# Mutations in an antibody Fv modelled against a ribonuclease P protein

The target is the protein component of ribonuclease P, the enzyme that trims the 5′ end of precursor tRNA, from a Parcubacteria group bacterium. The site spans several strands, flanking helices and a lysine-bearing loop.

Target sequence: MLNAINRLTKKRDIQAVFKKGRWQDAPFLTIKFLLSQGHASRFCFSISNKVSKLAIKRNLIKRRLRHAIRELLPQIKIGYDVVAIVKPEIIKASYQEIEQALEQALRQAGLLSC

Starting Fv: VH: QVQLVQSGAEVKKPGSSVKVSCKASGGTDNYDPTSWVRQAPGQGLEWMGWILAVWEVTNYAQKFQGRVIITADESSNTAYMELNSLKSEDTAVYYCAKGDDSGDYSSYSYFFSASDIWGQGTMVTVSS VL: DIVLTQTPLSLPVSLGDQASISCRSSQSPPDNNRFTLYHWYLQKPGQSPKLLIYKTSNRFSGVPDRFSGSGSGTDFTLKISRVEAEDLGVYFCSQVRVFDSVTFGAGTKLELK

In silico complex, binder last:
Amino acid sequence: MLNAINRLTKKRDIQAVFKKGRWQDAPFLTIKFLLSQGHASRFCFSISNKVSKLAIKRNLIKRRLRHAIRELLPQIKIGYDVVAIVKPEIIKASYQEIEQALEQALRQAGLLSC
Amino acid sequence: QVQLVQSGAEVKKPGSSVKVSCKASGGTDNYDPTSWVRQAPGQGLEWMGWILAVWEVTNYAQKFQGRVIITADESSNTAYMELNSLKSEDTAVYYCAKGDDSGDYSSYSYFFSASDIWGQGTMVTVSS
Amino acid sequence: DIVLTQTPLSLPVSLGDQASISCRSSQSPPDNNRFTLYHWYLQKPGQSPKLLIYKTSNRFSGVPDRFSGSGSGTDFTLKISRVEAEDLGVYFCSQVRVFDSVTFGAGTKLELK
């Protein structure tokens, strides 16, 4: 599970990411990200009904994304607020494909240390 | 099936404000944005802005920046568009629109990809 | 600012004719960090616009196969292989810059000669 310090939850902070952040596209998802004043990087996910009408499936995708972030966290630079916007195609992706896509997005955005 | 139902027609004086409501019936998707588009009589479509209700994230067309306020109430599944300092050239039909969640998902890549659900429109007439 | 130029603005036809409508963007899509997508709508008199084609060439559900979309870069085309009475109205192209803005063309009125 992703720790509370790495969860982006406040509307004001999310609004700042949309207003001021930069984009990075990848397979299965797009991220919008902003350097904040916090010490920990924080993540939230946008998973619309267009991905799946079934809440069970949307929640599974959310858990997989959170698990993938936790596995990548040692490589992720601190101080970023990130909104991950999920594409419908993710419904067919394996966990490995989801983790690879997320790593690609973070790397191309310059959010990975090495 | 999702439907968008808008508030009724309004007649306003120059310098006043109007607030149009747009209620989504059926399912709700607060991660799916609502756009506001207007059409003056005999004219084309003009995008005004969008709102993402889950976080109340907005973006406005530059022409309307400073005059338009788009809000949402998650509990009532209703979005609102308020236009201030009305002029006669603001006379138009005002539409809300959003993407339907009932289509082929490979067809929609994202967020504002296409608007396939439109409200019935709200005529706002600005006259002295 | 992006401008979408539709041509023609008025297209008189006879039923059964082929019709073609052009949409041109004033600017190439910006850098790779942002999606830019093109759609087509039909608005019949007294009705709200209805989606016909999304993402350049995909027909929306229930749209007849006589409608087709194509294009790339800044140039996009909507074709109707055989115009029927129900196809009359105003056609709008739309550009969506994802997480940013929406632009509409001025419209093309498809009408009987």

All structures and binding effects described here are computed, not measured. Binder residues are marked HC (heavy chain) or LC (light chain) and numbered sequentially along each chain; unmarked residues belong to the target. Each design is made from the running best, initially the starting Fv.

## 1. HC D29->M + HC V54->S + HC G99->N

In CDR-H1, HC D29 lies against target S48 and hydrogen-bonds to the N49 backbone. HC V54 grazes K11, and the HC G99 backbone bonds to K50. The predicted binding call is no change.

HC M29 and HC S54 make no lasting contact, while HC N99 bonds to K50. A new salt bridge from HC E56 to K11 may offset the losses.

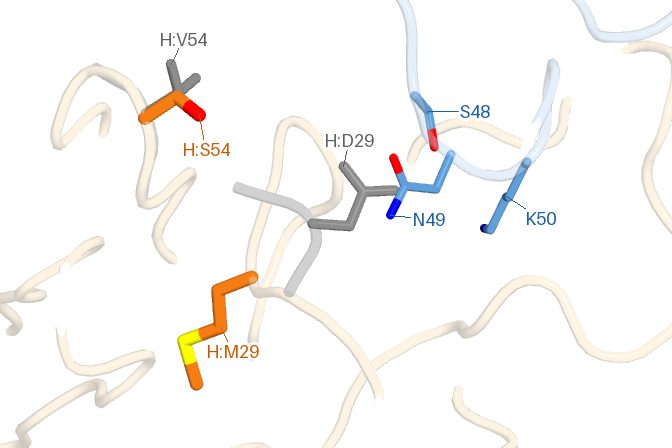
HC D29->M + HC V54->S with target S48, N49 and K50; in close-ups, old side chains are gray, new ones orange and target residues blue. Dashes in these pictures mark polar contacts in a single prediction; the text counts only contacts that most of the models share.

## 2. HC Y110->E + LC N33->D

HC Y110, in CDR-H3, rests on target V86 and K87, and LC N33, in CDR-L1, on W23. Following these mutations, the binder is expected to bind about as tightly as the running best.

HC E110 only brushes P88, and LC D33 disengages. LC R34 gains a salt bridge to D25, possibly compensating, although it also approaches the like-charged K87.

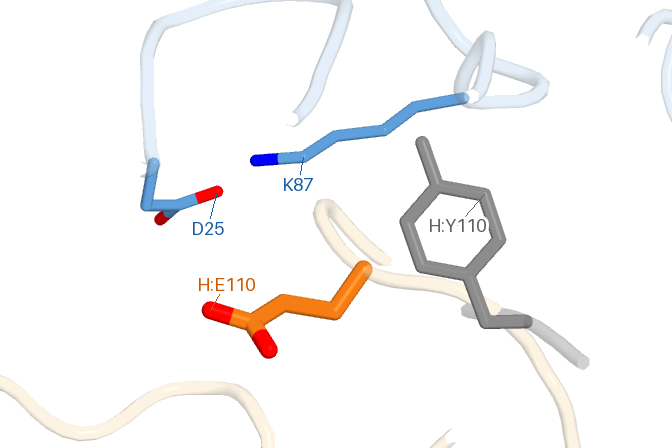
HC Y110->E with target D25 and K87, the old binder superimposed on the new pose.

## 3. HC V57->I + LC F99->S

HC V57 contacts target Q15 and F18, while LC F99, in CDR-L3, covers W23 and I85. Relative to the running best, the pair weakens the modelled association.

HC I57 keeps both contacts, but LC S99 loses I85. Serine is probably too small and polar for this hydrophobic surface.

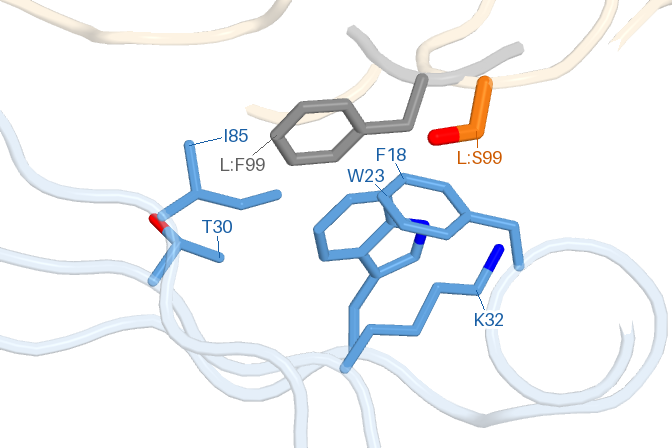
LC F99->S with target F18, W23 and I85.

## 4. HC Y31->M + HC F111->G

HC Y31 lies along target S46, I47 and S48, and HC F111 meets F18. In the prediction, this mutant looks essentially unchanged.

HC M31 retains S46 and S48, whereas HC G111 has no stable contact. The contacts do not explain why removing the phenyl ring is tolerated.

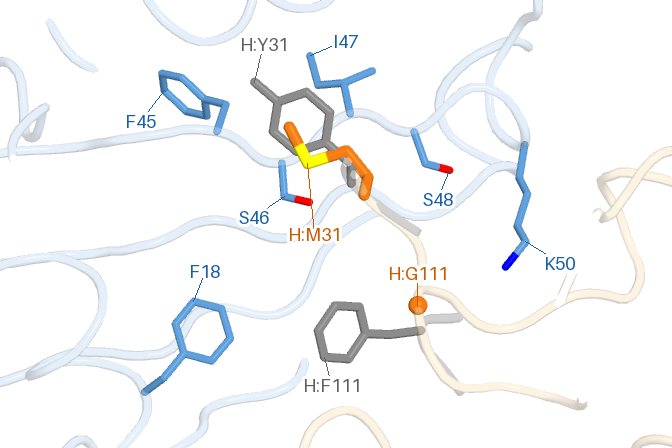
HC Y31->M + HC F111->G with target F18, S46, I47 and S48.

## 5. LC N33->D + LC F35->W

LC N33 touches target W23, and LC F35 sits against D25 and K87. Computed binding holds steady versus the running best.

LC D33 again disengages, and LC W35 keeps only D25. The larger ring finds no additional partner, which may be why it brings no benefit.

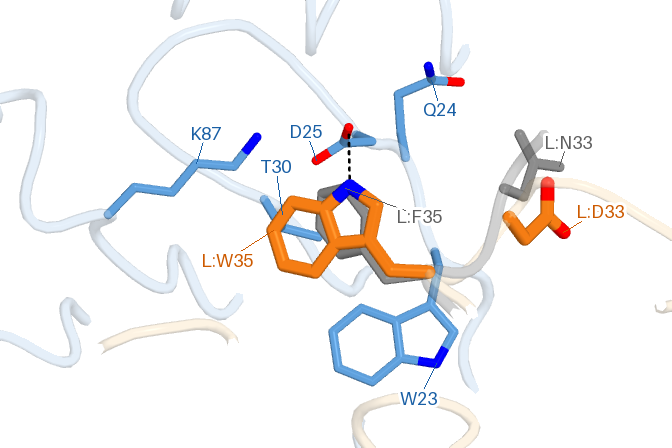
LC F35->W + LC N33->D with target W23, D25 and K87.

## 6. HC S107->G + LC F35->R

HC S107 has no persistent target contact, and LC F35 adjoins D25 and K87. The predicted call is a gain, and both mutations are carried forward.

LC R35 lies against W23, where arginine could make a cation–π interaction, and HC G107 grazes K87, perhaps letting CDR-H3 relax. HC E56 also gains a salt bridge to K11, and LC F99 reaches T30. Neither mutation can be credited alone.

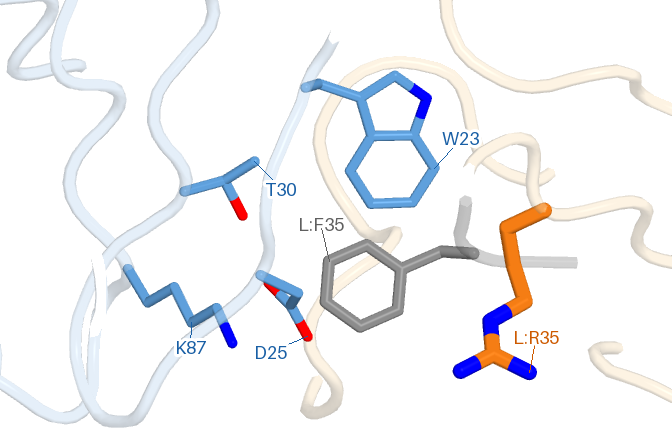
LC F35->R with target W23, D25 and K87.

## 7. HC Y108->I + LC F99->Y

HC Y108 contacts target D25, and LC F99 now nestles among F18, W23, T30, K32 and I85. With these mutations, the binder is expected to bind less tightly.

HC I108 leaves the target, LC Y99 loses T30 and K32, and the HC E56 salt bridge disappears. The added hydroxyl may fit poorly here, though the HC mutation could also contribute.

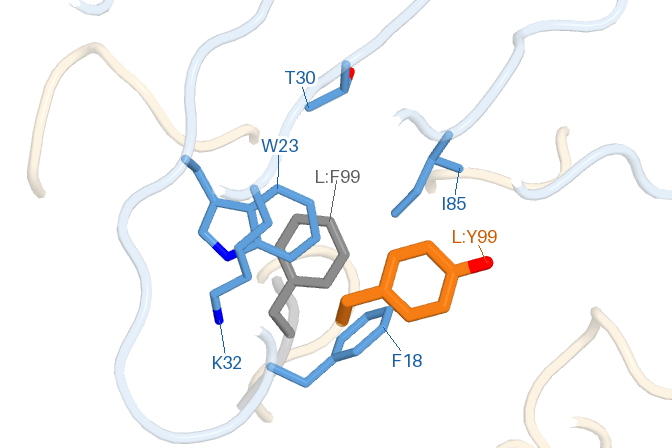
LC F99->Y with target F18, W23, T30, K32 and I85.

## 8. HC W55->F + HC E56->D + HC D100->S

In CDR-H2, HC W55 packs against target I14, F18, C44, S46 and V83, and HC E56 pairs with K11. The HC D100 backbone bonds to K50. Together, the mutations weaken the modelled association.

HC F55 no longer reaches V83, HC D56 loses the salt bridge, and HC S100 keeps the backbone bond. Shortening both CDR-H2 side chains plausibly loosens the fit.

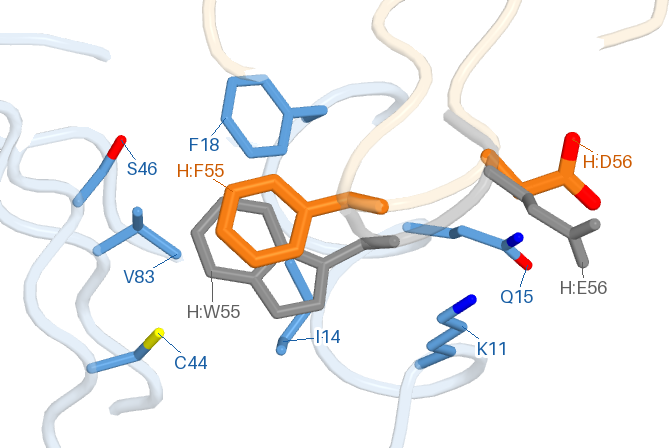
HC W55->F + HC E56->D with target K11, I14, F18 and V83.

## 9. HC G99->A + HC Y108->P

HC G99 makes only marginal contact with target K50, and HC Y108 leans on D25. This mutant looks level with the running best in the prediction and is not retained.

The HC A99 backbone bonds to K50, and HC P108 touches both W23 and D25, but these additions apparently count for little.

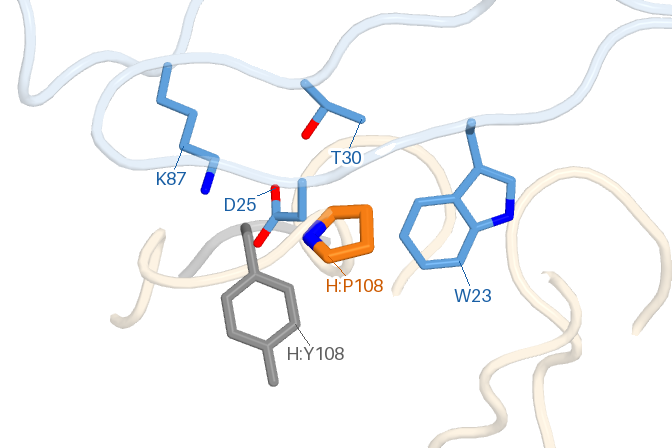
HC Y108->P with target W23 and D25.

## 10. HC D32->A + HC Y110->L

HC D32 forms a salt bridge with target K50. HC Y110 contacts K50, V86, K87 and P88 and hydrogen-bonds to the V86 backbone. Computed binding deteriorates versus the running best.

Neither replacement holds a contact. Losing both partners of K50 is a likely cause, since alanine cannot pair with its charge and leucine lacks tyrosine's reach.

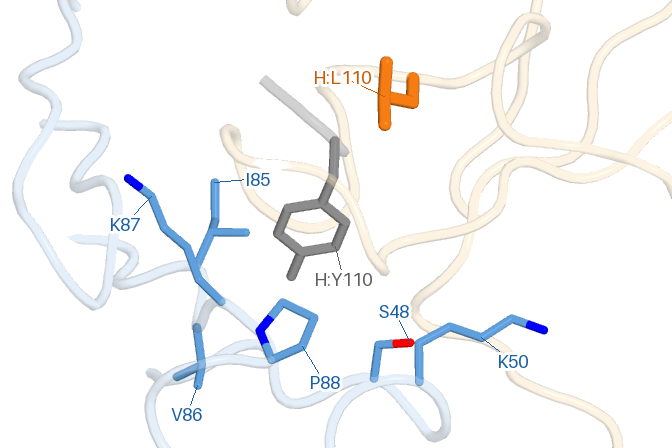
HC Y110->L with target K50, V86, K87 and P88.

## 11. HC F111->Y + LC N32->W

HC F111 spans target F18 and I85, while LC N32 has no regular partner. The predicted call is a loss.

HC Y111 trades F18 for S48, LC W32 merely skims R22, and the HC E56 salt bridge is lost. Since glycine at HC 111 is tolerated in design 4, altered placement of the ring may matter more than the lost F18 contact.

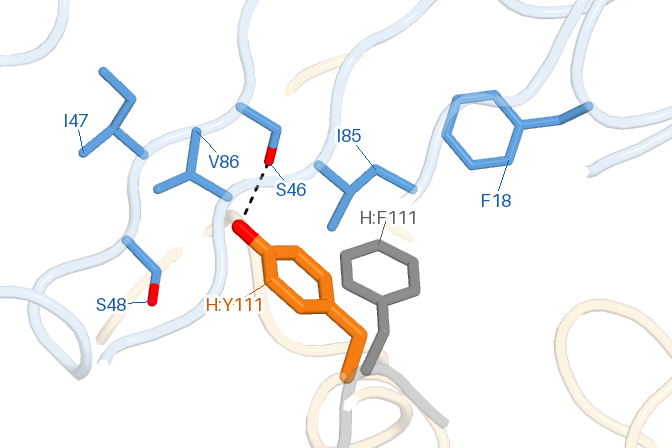
HC F111->Y with target F18, S48 and I85.

## 12. HC D29->L + HC D32->E + LC N33->I

HC D29 hydrogen-bonds to target S48 and N49, HC D32 pairs with K50, and the LC N33 backbone bonds to W23. Following these mutations, the binder is expected to bind far less tightly.

HC E32 preserves the salt bridge, but HC L29 and LC I33 disengage, and HC T28 and HC Y110 also lose hydrogen bonds. Earlier replacements at HC 29 and LC 33 are tolerated, so the penalty may reflect several polar anchors failing together.

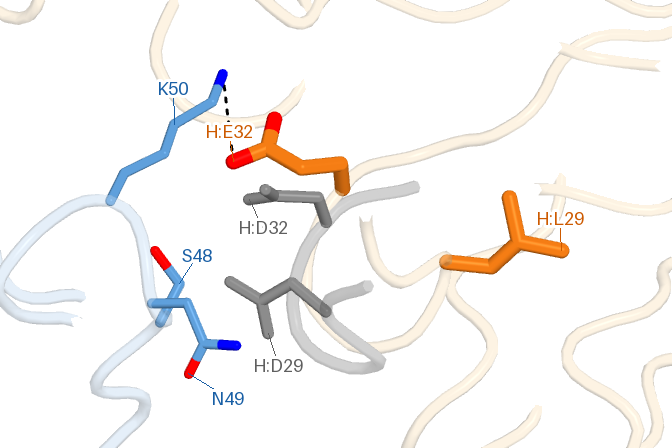
HC D32->E + HC D29->L with target S48, N49 and K50.

## 13. HC Y110->D + HC F111->L

These adjacent rings cover target K50 and V86 to P88 (HC Y110), and F18 and I85 (HC F111). Replacing both weakens the modelled association.

HC D110 loses its hold, and HC L111 touches only S48. Each ring is dispensable in a variant of the starting Fv, so the cost may come from removing both, or from their broader contacts in the running best.

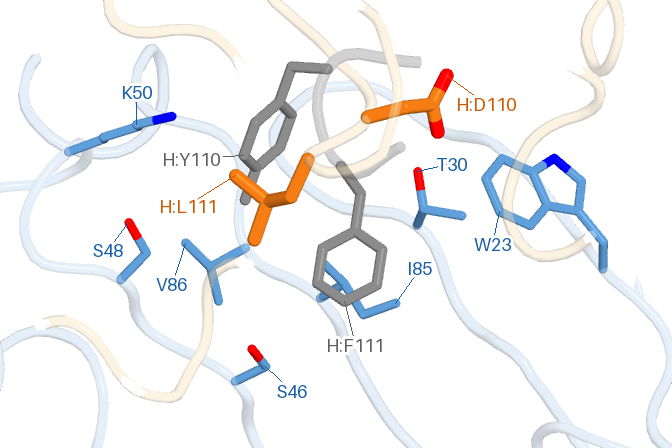
HC Y110->D + HC F111->L with target S48, K50, I85 and V86.

## 14. HC Y31->H + HC L52->I + HC Y108->P

HC Y31 lines target S46 to S48, HC L52 meets F18, and HC Y108 contacts D25. This mutant looks like an improvement in the prediction, and all three mutations are carried forward.

HC H31 adds a hydrogen bond to S46, HC I52 keeps F18, and HC P108 touches W23 and D25. The histidine bond is a plausible contributor, as the proline brings no gain in design 9, but no variant isolates it.

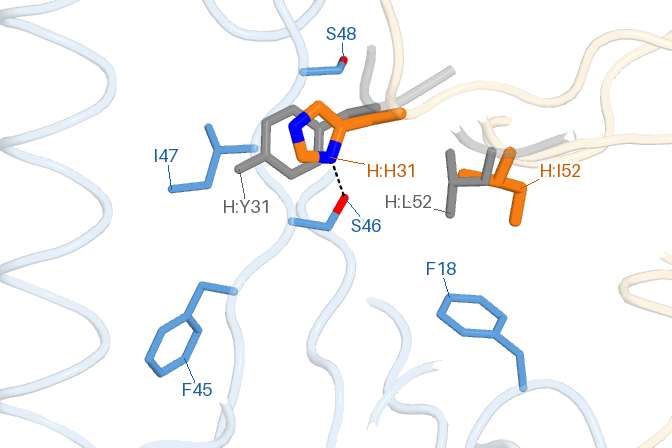
HC Y31->H + HC L52->I with target F18, S46 and S48.

## 15. HC D100->S + LC T36->S + LC R97->I

HC D100 now forms a salt bridge with target K50, whereas LC T36 and LC R97 make no sustained contact. Computed binding holds steady.

HC S100 scarcely reaches K50, and both LC positions stay unengaged. HC D32 still pairs with K50, which may make a second carboxylate redundant.

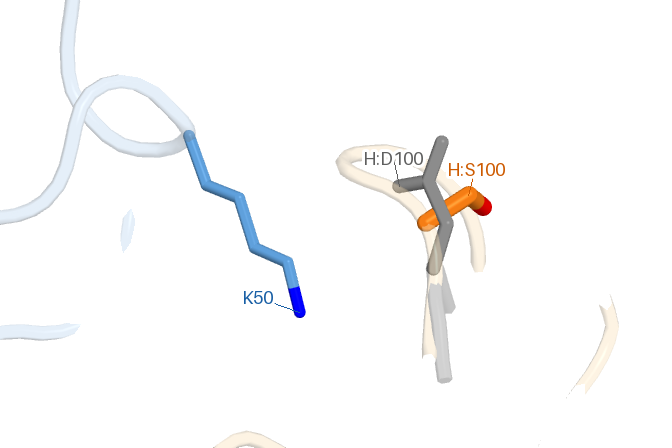
HC D100->S with target K50.

## 16. HC P108->Y + HC F111->Q + LC R35->F

HC P108 contacts target W23 and D25, HC F111 contacts F18 and I85, and LC R35 rests on W23. The predicted call is a loss.

HC Y108 shifts toward K87 and E89, and HC Q111 hydrogen-bonds to S48. LC F35 keeps W23, but LC N33 loses its bonds to that residue. A looser grip around W23 and F18 is the likely cost.

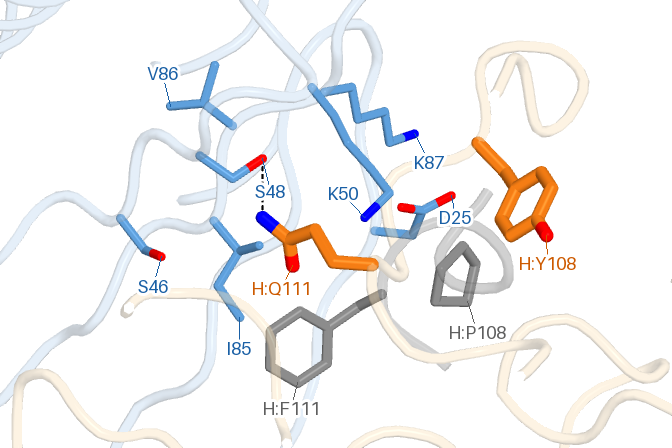
HC F111->Q + HC P108->Y with target D25, S48, I85 and K87.

## 17. LC R35->Y + LC F99->L

Both old residues touch target W23, and LC F99 also contacts F18, T30, K32 and I85. With these mutations, the binder is expected to bind less tightly.

LC Y35 keeps W23 and hydrogen-bonds to D25, but LC L99 loses W23 and T30. Leucine probably cannot match the flat ring's coverage, although the two effects are not separable.

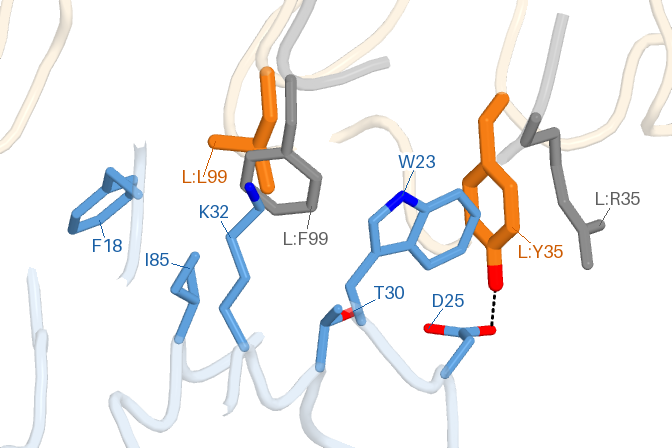
LC F99->L + LC R35->Y with target W23, D25, T30 and I85.

## The best design and what the target favors

Design 14 is the best overall and is predicted, with a confidently modelled interface, to bind far better than the starting Fv. It carries HC Y31->H + HC L52->I + HC S107->G + HC Y108->P + LC F35->R.

Final Fv: VH: QVQLVQSGAEVKKPGSSVKVSCKASGGTDNHDPTSWVRQAPGQGLEWMGWIIAVWEVTNYAQKFQGRVIITADESSNTAYMELNSLKSEDTAVYYCAKGDDSGDYSGPSYFFSASDIWGQGTMVTVSS VL: DIVLTQTPLSLPVSLGDQASISCRSSQSPPDNNRRTLYHWYLQKPGQSPKLLIYKTSNRFSGVPDRFSGSGSGTDFTLKISRVEAEDLGVYFCSQVRVFDSVTFGAGTKLELK

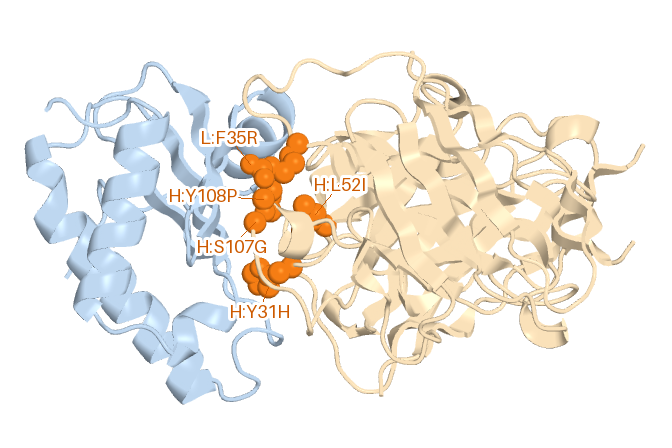
The final complex, with the target pale blue, the binder pale orange and side chains that differ from the start as orange spheres.

The predictions favor hydrophobic cover over target F18, W23 and I85. Phenylalanine suits LC 99, where every design with serine, tyrosine or leucine fares worse. HC W55, HC I52, HC V57 and HC F111 surround F18, while LC R35 and HC P108 flank W23.

Target S46 to K50 appears to prefer polar partners: histidine at HC 31 for S46, aspartate at HC 29 for S48 and N49, and a carboxylate at HC 32 for K50, with HC Y110 alongside. The second acid, HC D100, appears optional.

The predictions argue against shortening HC W55 and HC E56 together, removing both rings at HC 110 and HC 111, or replacing several polar anchors with aliphatic side chains. Because every design combines mutations, these single-position preferences remain inferences.